Substitutions in a minibinder against a bacterial ATPase domain

A glutamate, the second of an adjacent pair on one helix, places a negative charge beside the leucines and tyrosines of this binding site. The target is a bacterial histidine kinase/HSP90-like ATPase domain-containing protein, and the binder is a helical minibinder of 71 residues.

Target sequence: MSAKSIHLNASMKYWDEFIAFIDEVCATTDLSSTKSYRLKLAAEELLSNIVRSSESNCEVTGLLSSLELSSRVVIEKDSHSLEVLFSDNAPQFDPQFDQRDTPSHIEHHVSARPIGGLGLYLVQDSVDAISYEFVDGRNRYMLMMELEPIPQ

Starting binder: SDEKEKRRQIKHNARRFVYFVKTLAELAEAGNTKKFEKIYSYFLIFLDEVKNDPLFGPNGIDLVIEEAKKQ

This is the structural model for those sequences.
Amino acid sequence: MSAKSIHLNASMKYWDEFIAFIDEVCATTDLSSTKSYRLKLAAEELLSNIVRSSESNCEVTGLLSSLELSSRVVIEKDSHSLEVLFSDNAPQFDPQFDQRDTPSHIEHHVSARPIGGLGLYLVQDSVDAISYEFVDGRNRYMLMMELEPIPQ
Amino acid sequence: SDEKEKRRQIKHNARRFVYFVKTLAELAEAGNTKKFEKIYSYFLIFLDEVKNDPLFGPNGIDLVIEEAKKQ
Repeated sequence: MSAKSIHLNASMKYWDEFIAFIDEVCATTDLSSTKSYRLKLAAEELLSNIVRSSESNCEVTGLLSSLELSSRVVIEKDSHSLEVLFSDNAPQFDPQFDQRDTPSHIEHHVSARPIGGLGLYLVQDSVDAISYEFVDGRNRYMLMMELEPIPQ
Repeated sequence: SDEKEKRRQIKHNARRFVYFVKTLAELAEAGNTKKFEKIYSYFLIFLDEVKNDPLFGPNGIDLVIEEAKKQ
């Protein structure tokens, strides 16, 4: 497995490179086609949020954020999983995945909801697990997909 | 460019559309009524966002569906 990480400015200029990294992860990992599709969707949603925030802030501050994507396969006693890490140096933003509400007002307020809110909800629903932490001045988003058990 | 961004957004929203349709079908088959209703409410939000996005114009949903058929 040749590509384990990339670290580039969070900009649409590098969109294809970030997408190619995700595609490579899916192509070289033993994911089912359904899980591969779900991971690609979740990664696109999260990437879009990070890149759009970086470019929007850059219009005001003149500075782009940086984004590192990395992946690893984790093998523990009772688990076999793929972890994909998104690590950016944008201002701290906790997406609060565990606390996002089901919209009770979808009939008349849908157009007022930010697109990022729907996207982050879709990230949560598409992957097997997701977590967030802010460490060493960076936002870290961890997407996890369960892999097939390794035969003993 | 605006045209490059429009194409990217159509493709992305087509992926969302496919996700919703497949997920709702799976939940209906499994009889998971609670999650079906939750995902369906988000599907309606998604459709309204596409419908009202000025980037796509008045035919936004049709553009997304046509792209989704290619995927």

All structures and outcomes here come from computed predictions, not measurements. Each round makes substitutions in the template, meaning the best design so far, and is judged against it.

Q: What do Glu5Gln, Arg8Ala and Glu26Ser, all in the binder's first helix, do to binding?

A: They leave predicted binding about unchanged, and the template stays. The binder gives up salt bridges from Glu5 to target Arg52 and from Glu26 to target Arg38. Ala8 still rests against target Trp15 but lacks the arginine's contact with Met12. Neither salt bridge seems essential in this combination.

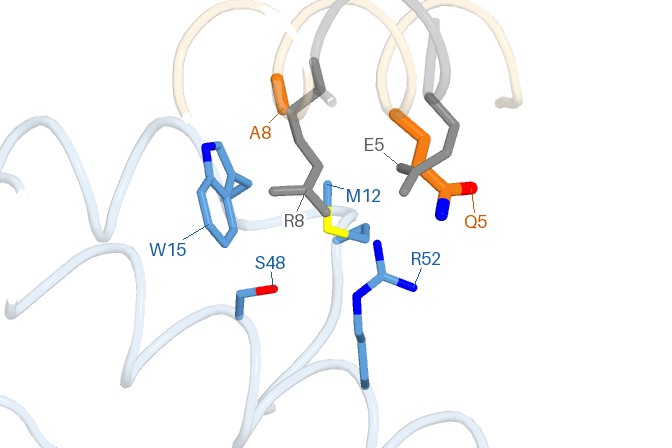
Arg8Ala and Glu5Gln near target Met12, Trp15 and Arg52, with old side chains in gray, new ones in orange and target residues in blue. Here and below, any dashes link polar atoms that lie close in one sampled model; only those that persist from model to model count as bonds in the text.

Q: Is Tyr42Val, in the second helix, likely to improve, impair or maintain binding?

A: It is predicted to improve binding, and the variant becomes the template. The tyrosine lies against target Thr102, Pro103, Leu118 and Tyr121, whereas valine keeps only Tyr121. A smaller side chain may settle more easily in this setting, but the contacts alone do not explain the gain.

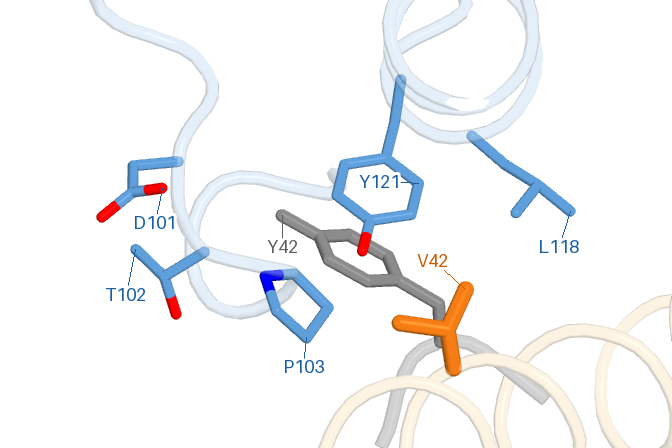
Tyr42Val with target Thr102, Pro103, Leu118 and Tyr121.

Q: With Ile45Val, is binding increased, decreased or unchanged?

A: About unchanged in the prediction, so Ile45 stays. Trimming one carbon from this second-helix residue removes its contact with target Ile106, which suggests that the contact contributes little.

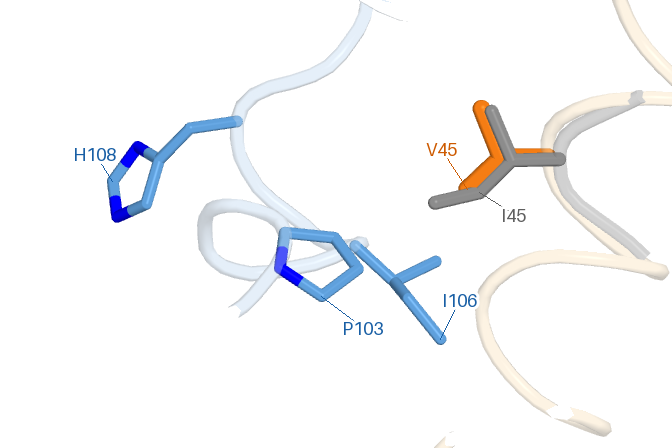
Ile45Val near target Pro103, Ile106 and His108.

Q: Is Arg8Lys a gain, a loss or neutral for binding?

A: A predicted loss, and it is dropped. Lysine preserves the charge and the contact with target Trp15 but loses Met12. Alanine also loses Met12 in the first round, with no net penalty, so that contact is an incomplete explanation.

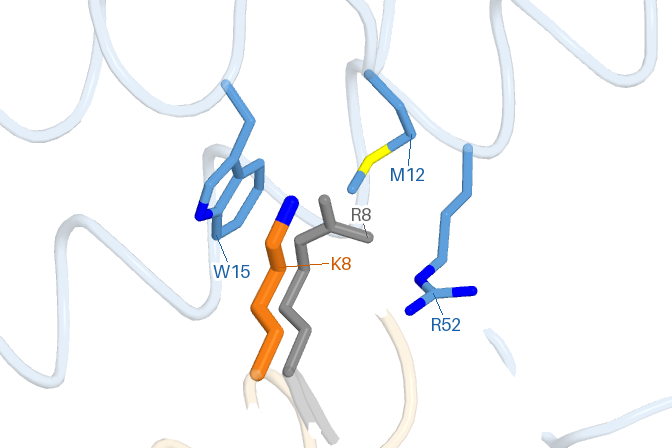
Arg8Lys beside target Met12, Trp15 and Arg52.

Q: Suppose Glu5Ser, Arg15Trp and Glu26Arg enter the first helix together. What happens to binding?

A: Predicted binding decreases, and the template stands. The salt bridges to target Arg52, Glu44 and Arg38 all disappear, although the new tryptophan still lies along target Tyr37, Lys40 and Leu41. The bulky ring, the reversed charge at binder position 26 or the combined losses could be responsible.

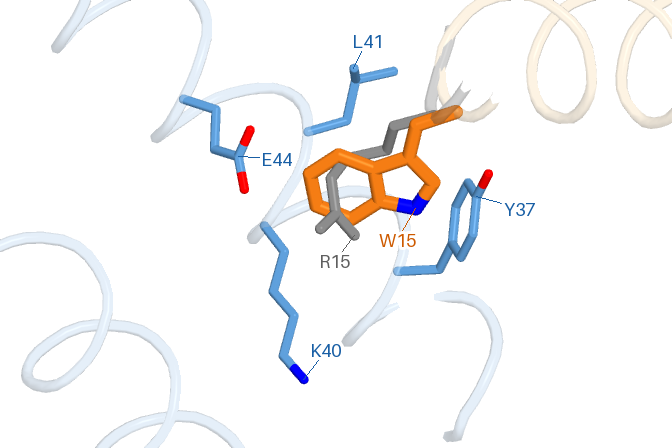
Arg15Trp with target Tyr37, Lys40, Leu41 and Glu44.

Q: How does the His12Tyr variant bind compared with the template?

A: It is predicted to bind far more weakly, so His12 stays. From the first helix, histidine hydrogen-bonds to both target Glu44 and Glu45. Tyrosine touches both but bonds only to Glu45. The compact histidine ring, with its two nitrogens, probably fits this acidic pair better than a longer side chain with a single hydroxyl.

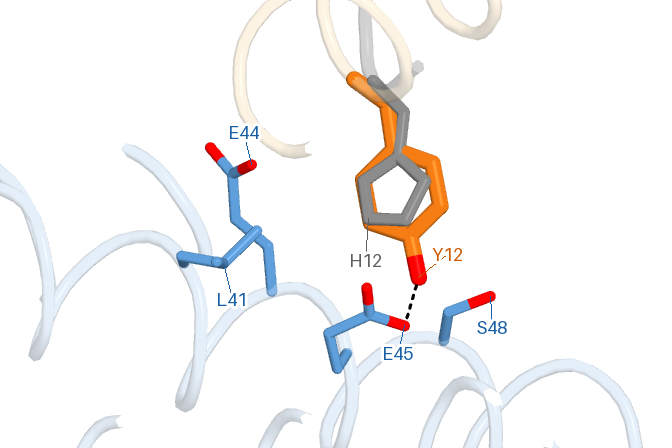
His12Tyr beside target Glu44 and Glu45.

Q: What does Ala14Ile do to binding?

A: It impairs modelled binding and is set aside. This first-helix alanine has no lasting contact with the target, and isoleucine only grazes target Tyr37. The contacts offer little explanation, though a branched side chain may suit the helix less well.

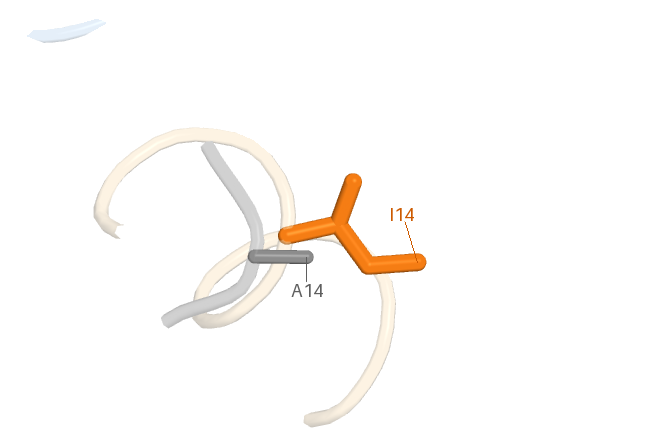
Ala14Ile, with no target residue near enough to be drawn.

Q: Are Arg8Asp, Val18Ala and Lys38Ser together likely to improve, impair or maintain binding?

A: They are predicted to impair it greatly, and none is kept. Binder Asp8 brings a negative charge close to target Asp16, while Ala18 retains little of valine's packing against target Tyr37. In the second helix, Ser38 meets target Pro103. Charge repulsion and lost hydrophobic contact are both plausible causes, but this round cannot separate the three substitutions.

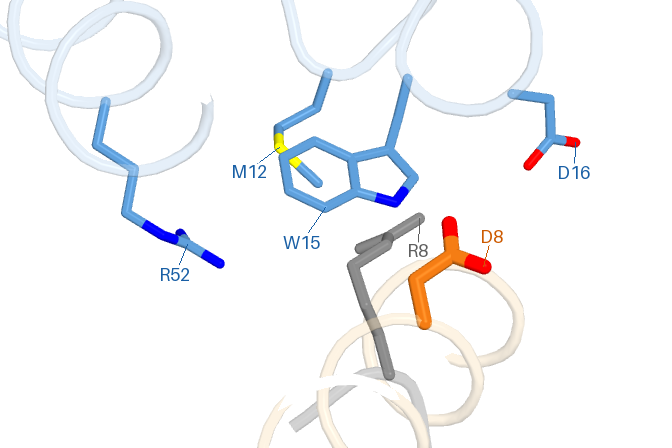
Arg8Asp near target Met12, Trp15 and Asp16.

Q: Does Tyr19Met count as a gain, a loss or neutral?

A: A computed loss, so Tyr19 remains in the first helix. Methionine keeps the contacts with target Arg38, Leu41 and Ser126 but loses Leu122 and the hydrogen bond to Asp125. This partly polar patch seems to suit a broad ring tipped with a hydroxyl.

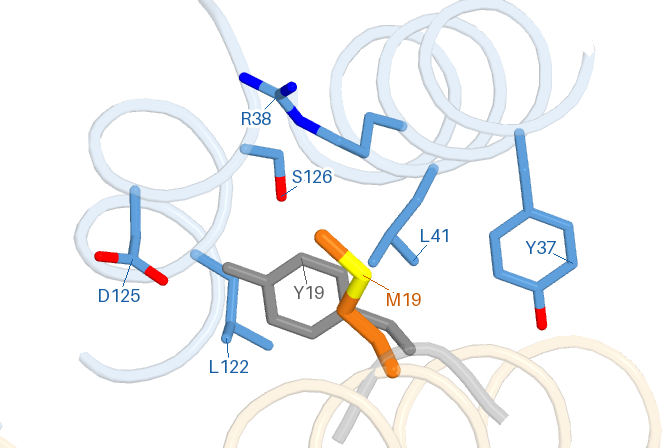
Tyr19Met among target Arg38, Leu41, Leu122, Asp125 and Ser126.

Q: If Arg16Asp goes into the first helix, what happens to binding?

A: Predicted binding falls sharply, and the template is retained. Arginine forms a salt bridge with target Glu45 and lies against Leu118 and Leu122. With aspartate, the binder cannot be placed reliably, so its contacts are unknown. A short acid would presumably repel Glu45 and cover the leucines poorly.

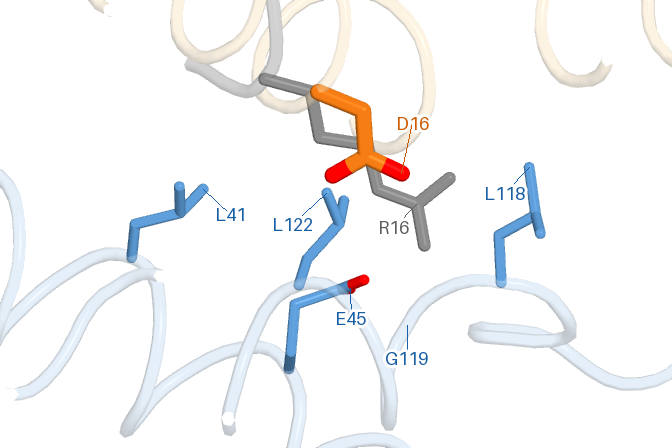
Arg16Asp with target Glu45, Leu118 and Leu122.

Q: How does the Ile39Ser variant compare with the template?

A: It is predicted to bind more tightly and becomes the template. In the second helix, isoleucine only brushes target Tyr121 and Asp125, and serine brushes Tyr121 alone. Binder Tyr19, however, gains a hydrogen bond to the backbone of target Asp125. The benefit may be indirect, with the smaller residue letting Tyr19 settle closer.

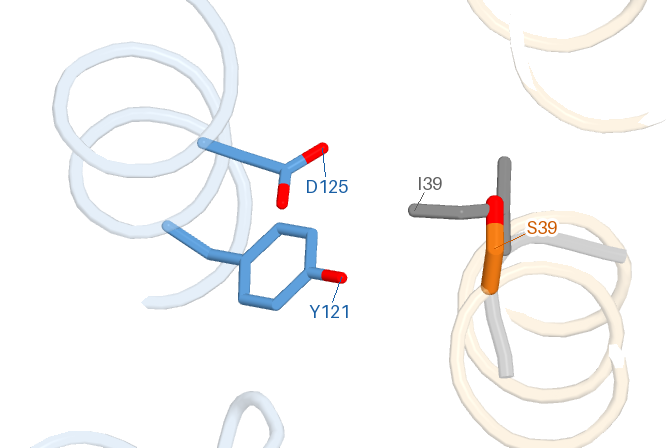
Ile39Ser near target Tyr121 and Asp125.

Q: What do Arg15His, Arg16Asn and Pro54Phe do to binding?

A: They severely impair predicted binding and are discarded. Binder His15 replaces the salt bridge to target Glu44 with a hydrogen bond and stops packing against Tyr37 and Leu41. Binder Asn16 keeps target Leu122 but loses Glu45 and Leu118. Loop position 54 has no regular partner either way. Given the Arg16Asp result, losing Arg16 is a likely contributor, though it is not isolated here.

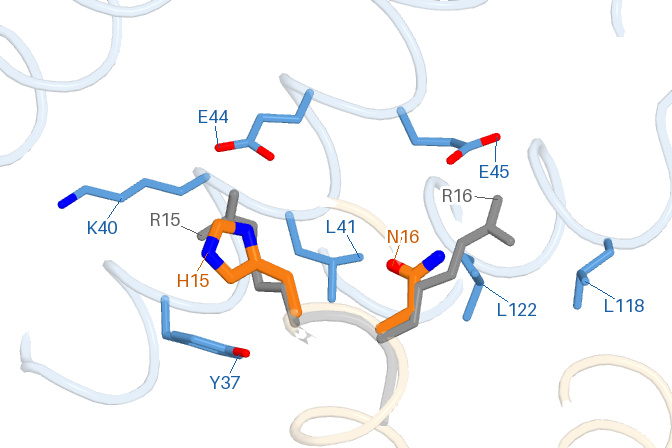
Arg15His and Arg16Asn with target Tyr37, Glu44, Glu45, Leu118 and Leu122.

Q: Is Asn13Tyr likely to improve, impair or maintain binding?

A: It is expected to impair binding, so Asn13 stays. Neither side chain at this first-helix position holds a contact with the target, leaving the result unexplained.

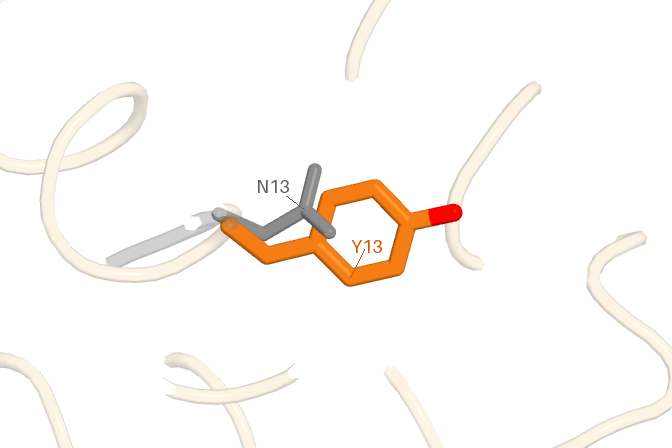
Asn13Tyr, with no target residue within drawing range.

Q: After Gln9Leu, is binding increased, decreased or unchanged?

A: Computed binding is essentially unchanged, and the template stays. This first-helix glutamine only skims target Arg52, and leucine finds no consistent partner. Elsewhere, binder Lys4 gains a salt bridge to target Asp16, with no evident net benefit.

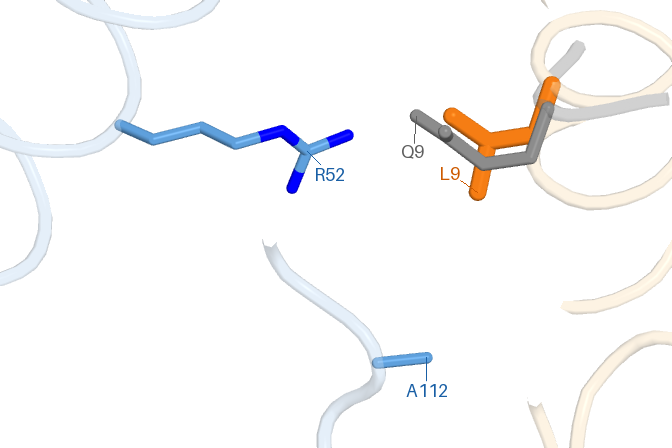
Gln9Leu near target Arg52 and Ala112.

Q: Is Arg15Ala a gain, a loss or neutral?

A: Neutral in the prediction, and it is not carried forward. Alanine keeps the backbone hydrogen bond with target Tyr37 but gives up the packing against Tyr37 and Leu41 and the salt bridge to Glu44. The arginine side chain thus appears dispensable, so its absence alone probably does not explain the earlier losses involving this position.

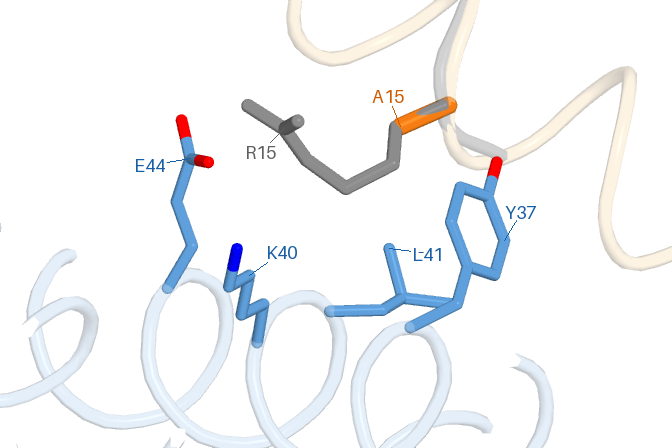
Arg15Ala beside target Tyr37, Lys40, Leu41 and Glu44.

Q: Suppose Val42Tyr, Asp48Thr and Ile61Met are introduced together. What happens to binding?

A: Predicted binding increases, and all three enter the template. Valine at this point touches target Pro103 and Tyr121, while the restored tyrosine meets Leu118 and Tyr121. Binder Phe20 gains those same two partners. Binder positions 48 and 61, in the second and third helices, have no lasting target contact before or after. The hydrophobic cluster may be tighter, but no single substitution can take the credit, especially as valine beats tyrosine in an earlier template.

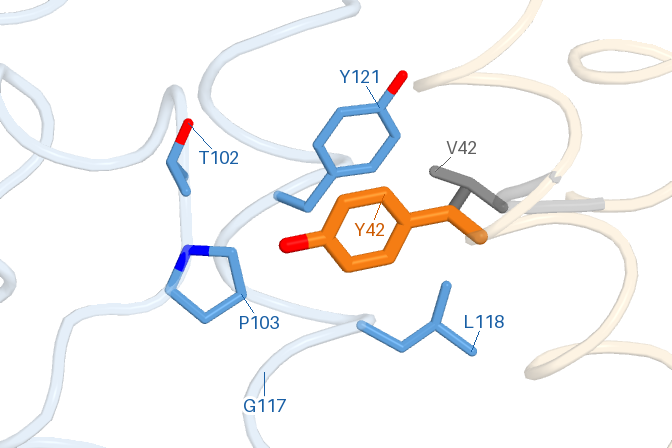
Val42Tyr with target Pro103, Leu118 and Tyr121.

This last template is the best design overall, with a confidently modelled interface and far better predicted binding than the start. Because position 42 returns to tyrosine, its net substitutions are Ile39Ser, Asp48Thr and Ile61Met.

Final binder: SDEKEKRRQIKHNARRFVYFVKTLAELAEAGNTKKFEKSYSYFLIFLTEVKNDPLFGPNGMDLVIEEAKKQ

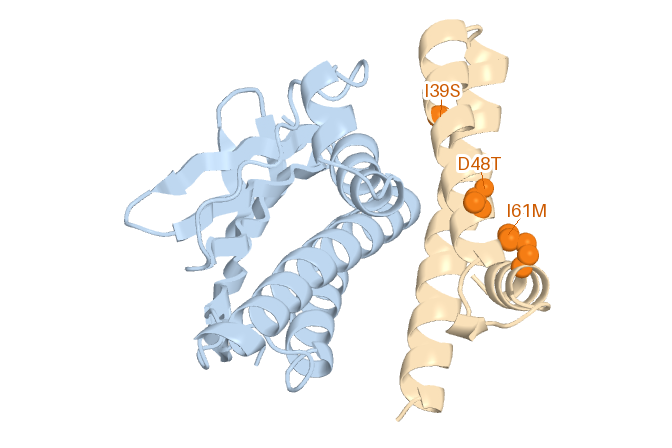
The final complex, with the target in pale blue, the binder in pale orange and side chains that differ from the start as orange spheres.

The predictions favor an interface carried by the binder's first helix. The best-supported choices are His12, a compact hydrogen-bonding ring for target Glu44 and Glu45; Arg16, a long cation that pairs with target Glu45 and covers Leu118 and Leu122; and Tyr19, an aromatic that packs against target Leu41 and Leu122 while bonding to Asp125. Binder Phe20, Tyr42 and Phe46 gather around target Leu118, though their separate contributions to the final design are untested. Serine is favored over isoleucine at binder position 39, and arginine over lysine at position 8.

The predictions tolerate leucine at binder position 9, alanine at 15 and valine at 45. They most strongly disfavor an acid at 16 and tyrosine at 12, and they also argue against methionine at 19, tyrosine at 13 and isoleucine at 14, even though the last two make little or no contact with the target.